Researcher: The target is flavodoxin from Bacillota, with this sequence: MTVGIIYWSGTGNTEQMAGVLEEALKTEGVSVEVHPVSDVTVDQALQFDKLALGCPAMGDEQLEEVEFEPFYEDLKAAIGGDKPVVLFGSYSWNEGQWMEDWTDDARSAGLNLLDDGVACYEAPDDEEKKEALVDLAKLLAK

The starting minibinder is: NKFEYYLEKLIIHIFRFYRKMKEFYEELKENGGDNEEILKKARRYMKKFQEYFEFLLKKIEEAQ

In silico complex, binder last:
């Protein structure tokens, strides 16, 4: 079983979240690959048994719209309801509202979300923030 | 074409920045004196704006 972690990151905060999730999955004995969204196609993403999708809050509380959003829209059209998915990302100036909206959108599109998306203020630099990502890794490992 | 697409995204990004700065201005007016957290959020937004601005410029250069 292989988990694909696919993300976009500007300042590196979401990339750090991907790294914490990667290490947590390795600790659970799970095979994992980490890819920036620019390095993967939807067809390649669909080869993973489970997906973790990462994108930070952008200017209008939306997903990054040049690389991540086009990938995500195509993924929604192709993925179906069976493949387990988790969502994660960082924010710097709001209360995490984009992640609630993203979670709602993914569920409405029929994605198999294992839990609400994990939003992290800035970097995952304390144990509480890291524990949320470890919990996502445990869900993906089941 | 990709060049025009990225130019449009750049202009939209600049417009979003203006709109967000106006929101920070209104919040500062309403707060009345304890502005440290509002200014901290504004500085973080500016940093992210600059980084994404440079990201879009790079895409424009690559698309010519």
């Amino acid at each position: 079983m292989t988990v694909g972690i696919i993300y976009w990151s500007g300042t590196g905060n979401t990339e750090q979240m991907a790294g914490v999730l990667e290490e947590a999955l390795k600790t659970e004995g799970v095979s994992v690959e980490v890819h920036p969204v620019s390095d993967v196609t939807v067809d390649q993403a669909l080869q993973f048994d489970k997906l973790a999708l990462g994108c930070p809050a952008m200017g209008d509380e939306q997903l990054e719209e040049v690389e991540f959003e086009p990938f995500y829209e195509d993924l929604k059209a192709a993925i179906g309801g069976d493949k387990p998915v988790v969502l994660f990302g960082s924010y710097s100036w709001n209360e995490g509202q984009w992640m609630e909206d993203w979670t709602d959108d993914a569920r409405s599109a029929g994605l198999n979300l294992l839990d609400d998306g994990v939003a992290c203020y800035e970097a995952p630099d304390d144990e509480e923030k890291k524990e949320a990502l470890v919990d996502l890794a445990k869900l993906l490992a089941k | 074409n990709k060049f025009e697409y990225y130019l449009e995204k750049l202009i939209i990004h600049i417009f979003r920045f203006y709109r967000k700065m106006k929101e920070f201005y209104e919040e500062l007016k309403e707060n009345g004196g304890d502005n440290e957290e509002i200014l901290k959020k504004a500085r973080r937004y500016m940093k992210k704006f600059q980084e994404y601005f440079e990201f879009l410029l790079k895409k424009i250069e690559e698309a010519q």

Every structure and binding change we discuss is a computational prediction, not an observation.

How would Arg44→Lys + Lys47→Ala in the binder change the interaction with the target?

Modeller: It is predicted to strengthen it. On the binder's second helix, Lys44 keeps arginine's salt bridge to target Glu122 and its contact with Ser92, but lets go of Tyr121. Position 47 has no lasting target contact either way, so the contacts don't explain the gain. Both replacements carry forward into the parent, the best design so far.

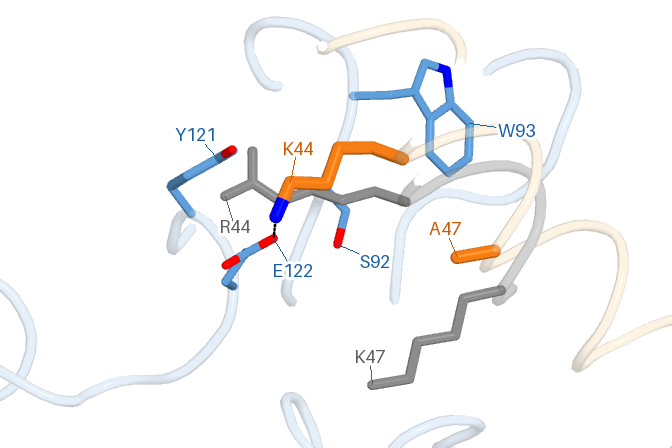
Arg44→Lys + Lys47→Ala, with old side chains in gray, new ones in orange, and target Ser92, Trp93, Tyr121 and Glu122 in blue. Only one of the repeated predictions is pictured each time, with dashes for its possible hydrogen bonds; the text goes by what most predictions agree on, which may be fewer bonds.

Researcher: Can I order Lys48→Glu without worrying about losing binding?

Modeller: Yes, predicted binding improves. Lys48 hydrogen-bonds to target Thr11 and rests against Ser92 and Trp93, whereas glutamate hydrogen-bonds to both of those. Binder Lys20 also reaches target Trp93, and binder Lys41 pairs with target Glu95. Although the target is acidic overall, this loop seems to suit a hydrogen-bond acceptor. Glu48 joins the parent.

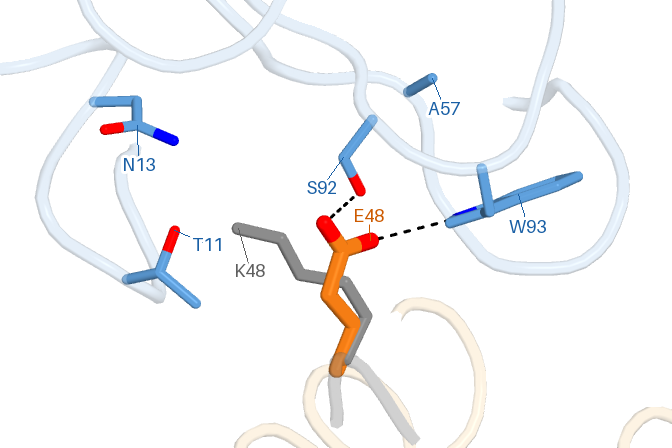
Lys48→Glu beside target Thr11, Ser92 and Trp93.

Researcher: Say we engineer Tyr52→Ser into the binder. Gain, loss, or no real change?

Modeller: A large predicted loss. Tyr52, on the second helix, lies against target Trp8, Met58 and Glu64 and hydrogen-bonds to that glutamate. Serine is probably too small to fill the space, though the mutant can't be placed reliably on the target. The parent keeps tyrosine.

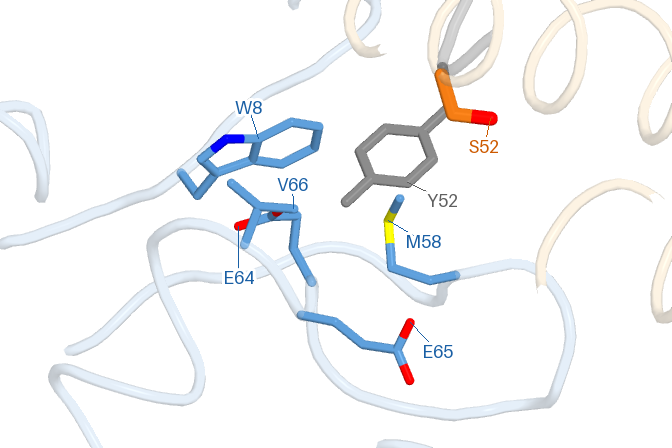
Tyr52→Ser laid onto the parent's pose, with target Trp8, Met58 and Glu64.

Researcher: What would Tyr5→Gln + Lys44→Tyr do to the interaction?

Modeller: It would weaken it greatly, by the prediction. On the first helix, Gln5 loses tyrosine's hydrogen bond to the backbone of target Glu65. Tyr44 still meets target Ser92 but trades the Glu122 salt bridge for a hydrogen bond, and neighbouring binder Tyr45 loses its hold on target Gly59. Either replacement could be responsible, and neither is kept.

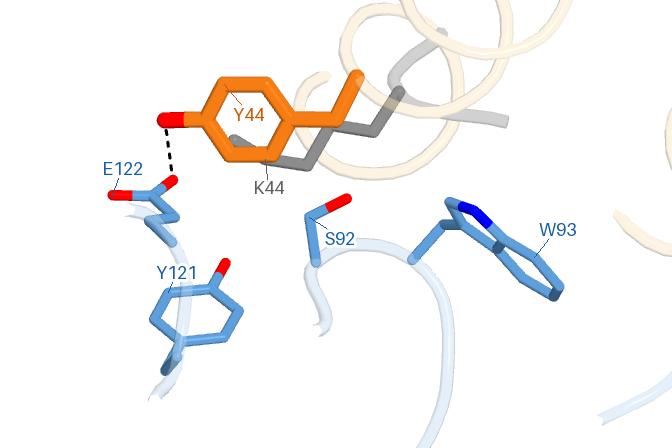
Lys44→Tyr near target Ser92, Trp93, Tyr121 and Glu122.

Researcher: Is Lys44→Arg + Tyr45→Phe safe to order?

Modeller: No, predicted binding drops sharply. Arg44 keeps the bridge to target Glu122 and adds a hydrogen bond to Tyr121. Phe45 stays against target Trp93 but, lacking a hydroxyl, loses the hydrogen bond to the Gly59 backbone. Binder Lys41 also parts from target Glu95. The hydroxyl may matter, but this pair doesn't isolate it. The parent stands.

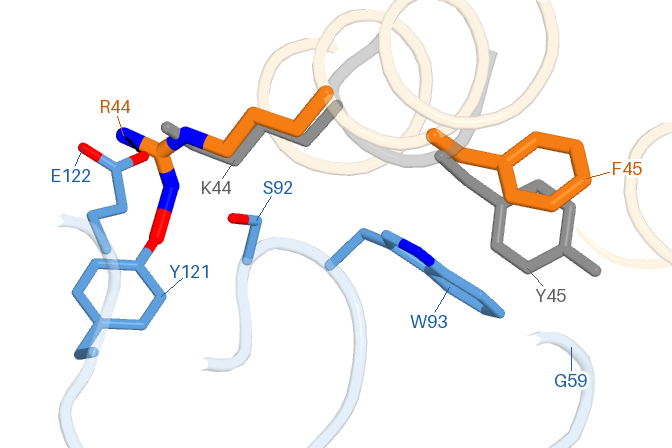
Lys44→Arg + Tyr45→Phe with target Gly59, Trp93, Tyr121 and Glu122.

Researcher: Suppose we build in Tyr5→Gln + Lys41→Tyr. Gain, loss, or neither?

Modeller: A predicted loss, so neither stays. Gln5 again gives up the backbone hydrogen bond to target Glu65. On the second helix, Tyr41 keeps contact with target Trp93 and reaches Tyr121, but can't form lysine's salt bridge to Glu95. New contacts from binder Lys9 to target Glu65 and binder Lys59 to target Val66 apparently don't compensate.

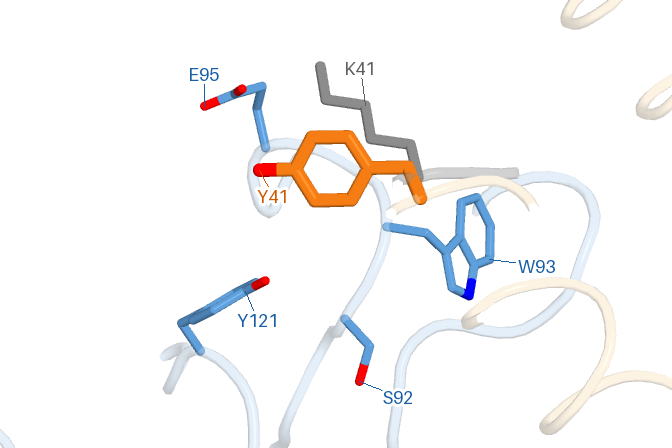
Lys41→Tyr beside target Trp93, Glu95 and Tyr121.

Researcher: How would Arg19→Tyr + Lys41→Glu change the interaction?

Modeller: It is expected to weaken it severely. In the parent, first-helix Arg19 forms a salt bridge with target Asp60, as binder Lys41 does with target Glu95. The mutant has no dependable modelled arrangement. Removing one positive charge and reversing another plausibly suits this acidic surface poorly, and the parent is unchanged.

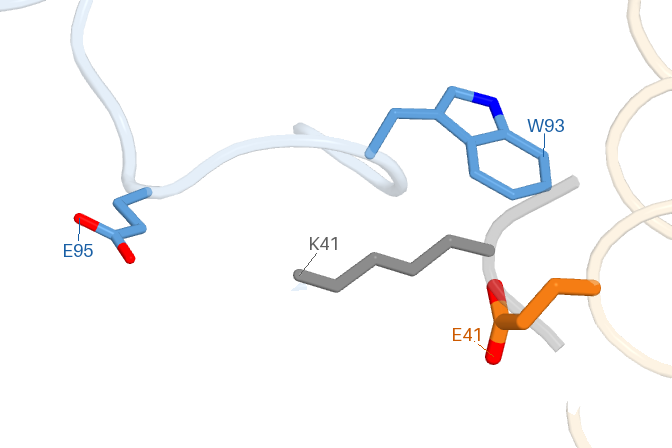
Lys41→Glu with target Trp93 and Glu95.

Researcher: Can I order Glu51→Lys + Leu56→Met without losing binding?

Modeller: No, computed binding falls. Both sit on the second helix. Lys51 stays against target Gly10 and Thr11, adding a hydrogen bond to the Gly10 backbone, while Met56 settles on target Val66, which leucine only grazes. Elsewhere, binder Arg16 shifts its packing from target Asp60 to Gln62, and binder Lys20 pairs with Asp60. Binder Glu23 also nears that aspartate, and their repulsion may offset the added contacts. Neither replacement is kept.

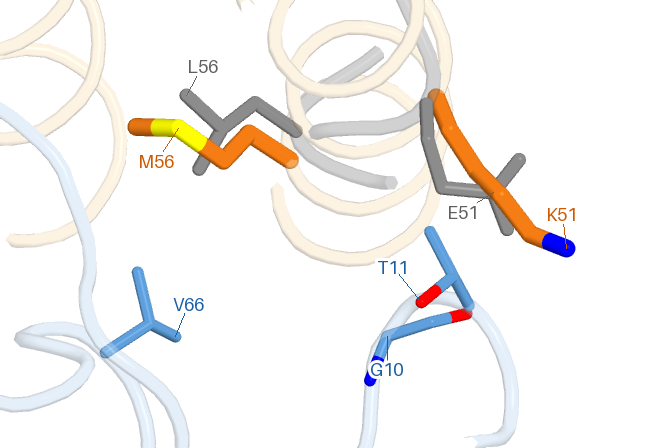
Glu51→Lys + Leu56→Met near target Gly10, Thr11 and Val66.

Researcher: Say we put in Arg16→Gln. Does binding rise, fall, or hold?

Modeller: It is predicted to fall. From the first helix, Arg16 leans on target Asp60 and forms a salt bridge with Glu65. Shorter, neutral glutamine only brushes that loop, and binder Glu23 again approaches target Asp60. This acidic patch probably needs the positive charge, so arginine stays.

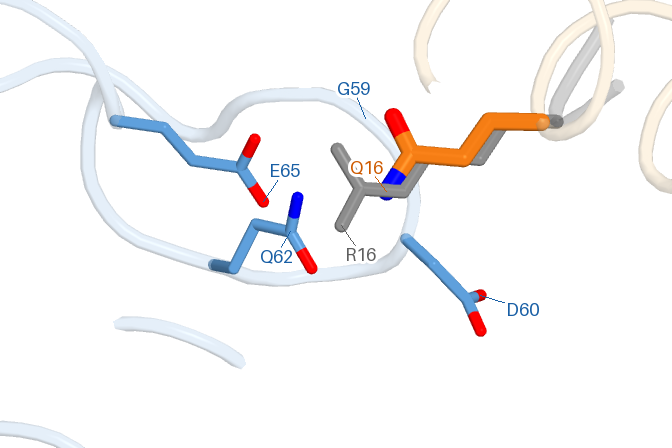
Arg16→Gln facing target Gly59, Asp60, Gln62 and Glu65.

Researcher: How would Lys44→Arg alone affect the interaction?

Modeller: It would weaken it in the prediction. Arginine retains the contacts with target Ser92 and Glu122 and adds a hydrogen bond to Tyr121, so the contacts don't account for the drop. The result does suggest that lysine contributes to the first mutant's gain. The parent keeps Lys44.

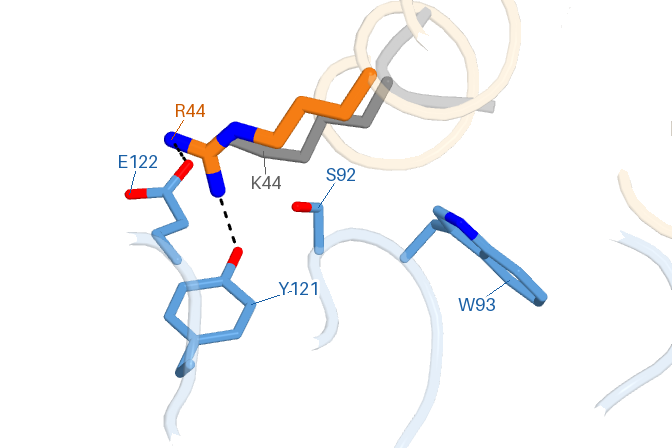
Lys44→Arg among target Ser92, Trp93, Tyr121 and Glu122.

Researcher: Could I order Arg16→Ala and expect to keep binding?

Modeller: No, modelled binding drops steeply. Alanine loses the salt bridge to target Glu65 and scarcely reaches Gly59 and Asp60, while binder Glu23 again sits near that aspartate. Glutamine also lacks the charge but costs less, which suggests that length or polarity counts too. Arg16 remains.

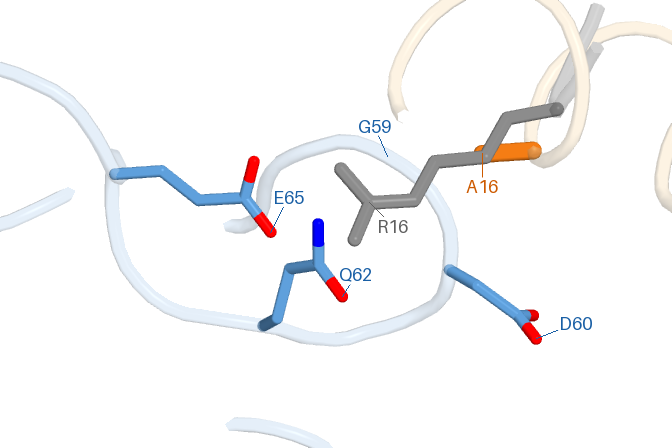
Arg16→Ala opposite target Gly59, Asp60, Gln62 and Glu65.

Researcher: Say we engineer Lys41→Glu by itself. Gain, loss, or no real change?

Modeller: A predicted loss, so lysine stays. Glutamate still touches target Trp93, but the salt bridge to Glu95 disappears. Binder Glu48 also loses its hydrogen bond to target Trp93, resting against it and Thr11 instead. Either lost bond could matter. The drop is smaller than when Arg19→Tyr accompanies it, implying that Arg19 contributes as well.

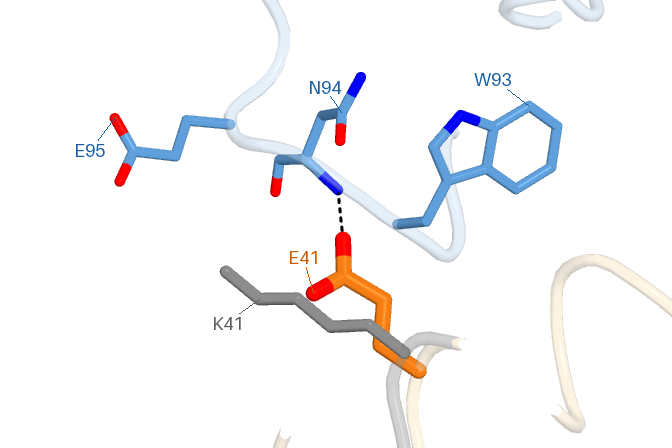
Lys41→Glu next to target Trp93, Asn94 and Glu95.

Researcher: How would Tyr52→Trp change the interaction?

Modeller: It is predicted to weaken it greatly. Tryptophan is aromatic too, but bulkier and without the hydroxyl that can bond to target Glu64. It may fit poorly beside target Trp8 and Met58, although the mutant's placement is too uncertain to tell. Tyr52 stays.

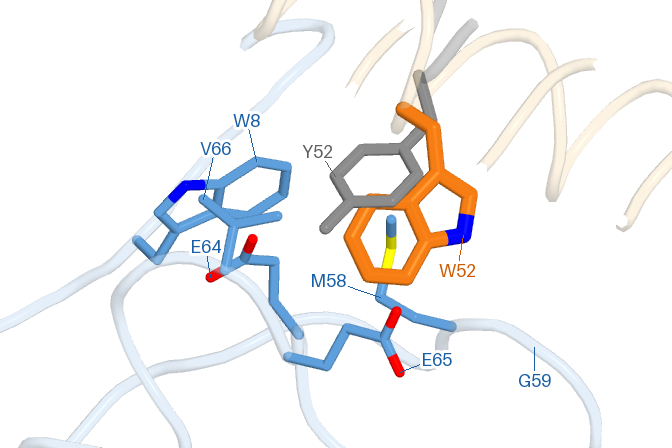
Tyr52→Trp with target Trp8, Met58 and Glu64.

Researcher: Can I order Glu51→Val without worrying about binding?

Modeller: Yes, binding is expected to improve. Valine sits against target Gly10 and Thr11 as glutamate does, and a compact nonpolar group may be cheaper to bury there than a charge. Binder Arg16 shifts its packing from target Asp60 to Gly59 and hydrogen-bonds to Gln62, while binder Lys44 moves from target Ser92 to Trp93. Binder Lys41 loses its bridge to target Glu95, so that pairing appears dispensable. Val51 enters the parent.

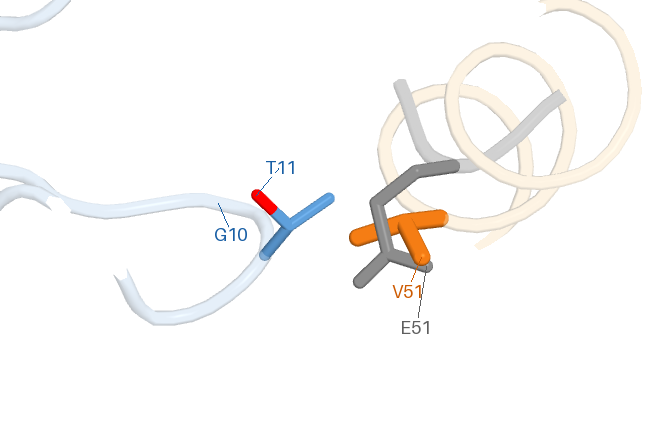
Glu51→Val beside target Gly10 and Thr11.

Researcher: Suppose we introduce Tyr52→Arg. Gain, loss, or neither?

Modeller: A large computed loss, with no trustworthy placement on the target. Arginine could in principle pair with target Glu64, but it probably can't reproduce the ring's fit against Trp8 and Met58. As with serine and tryptophan, the parent keeps tyrosine.

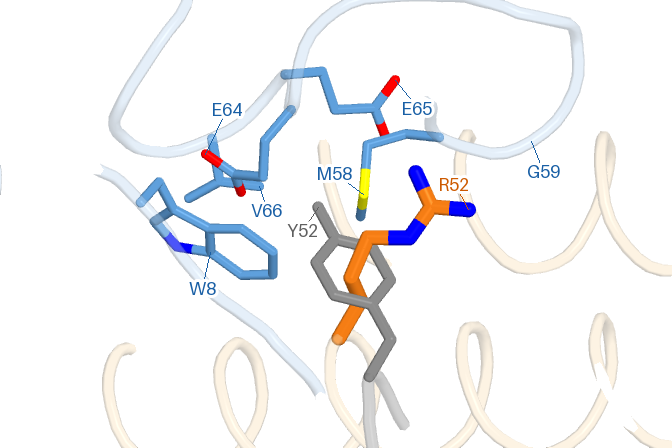
Tyr52→Arg near target Trp8, Met58 and Glu64.

Researcher: What would Val51→Ala + Lys59→Asp do to the interaction?

Modeller: It would weaken it drastically, by the prediction. Alanine offers less surface to target Gly10 and Thr11. Lys59, late in the second helix, touches target Val66 and forms a salt bridge with Glu67, which aspartate would likely repel. The mutant's modelled position is unreliable, and the two effects can't be separated. Neither replacement carries forward.

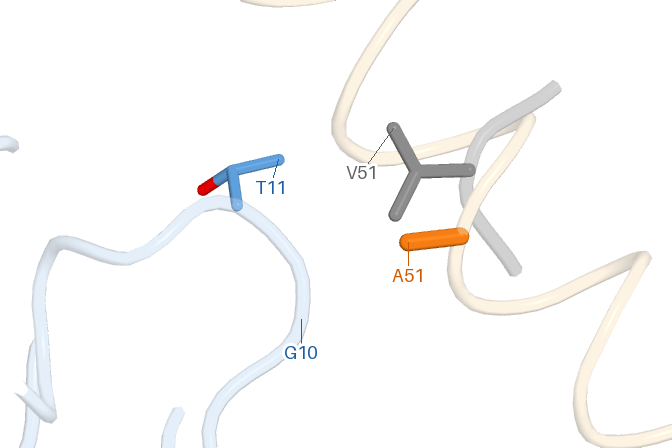
Val51→Ala with target Gly10 and Thr11.

Researcher: Is Glu48→Asp safe to order?

Modeller: Yes, predicted binding holds about steady. The shorter acid keeps its hydrogen bond and packing with target Trp93 but loses Thr11 and Ser92. Binder Lys41 and Tyr45 regain their bonds to target Glu95 and Gly59, while binder Arg16 releases target Gly59 and Gln62. These shifts may cancel out. With no clear gain, the parent keeps Glu48.

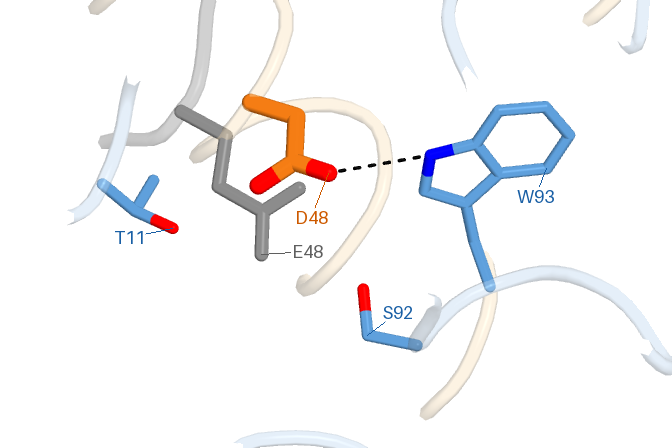
Glu48→Asp beside target Thr11, Ser92 and Trp93.

Researcher: Which design comes out best overall?

Modeller: The one carrying Arg44→Lys + Lys47→Ala + Lys48→Glu + Glu51→Val. It is predicted to bind far better than the start, with a confidently modelled interface. Its sequence is: NKFEYYLEKLIIHIFRFYRKMKEFYEELKENGGDNEEILKKARKYMAEFQVYFEFLLKKIEEAQ

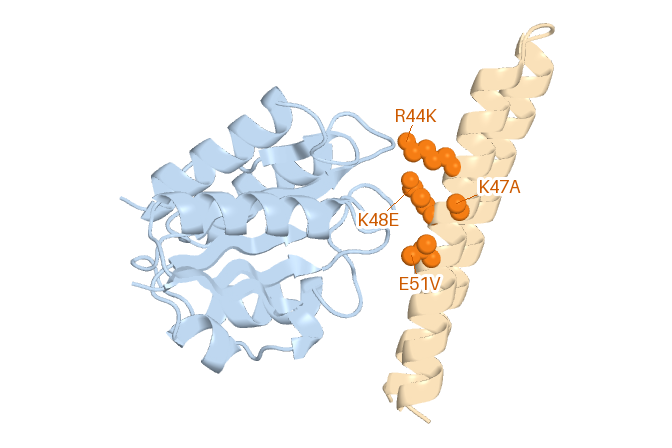
The final complex, with the target in pale blue, the binder in pale orange, and side chains that differ from the start as orange spheres.

Researcher: What does this target want from a binder?

Modeller: The predictions favor an aromatic centre flanked by positive charges. Binder Tyr52 fits against target Trp8, Met58 and Glu64, with binder Phe55 alongside on target Trp8 and Val66, though Phe55 is never varied. Around them, binder Arg16 pairs with target Asp60 and Glu65, Arg19 with target Asp60, Lys44 with target Glu122, and Lys59 with target Glu67.

Near target Trp93, they favor lysine at binder positions 41 and 44 and an acid, glutamate or aspartate, at 48. Against target Gly10 and Thr11, they favor compact, nonpolar valine at 51. Binder Tyr5, Arg19, Tyr45 and Lys59 look worth keeping, although that evidence comes from paired replacements.

They disfavor changing Tyr52 to a smaller, bulkier or charged residue, trading Arg16 for a shorter neutral one, putting arginine at 44, and placing acids opposite the target's acids. Nor do they reward extra contacts alone, since a mutant can gain a hydrogen bond and still be predicted to bind worse.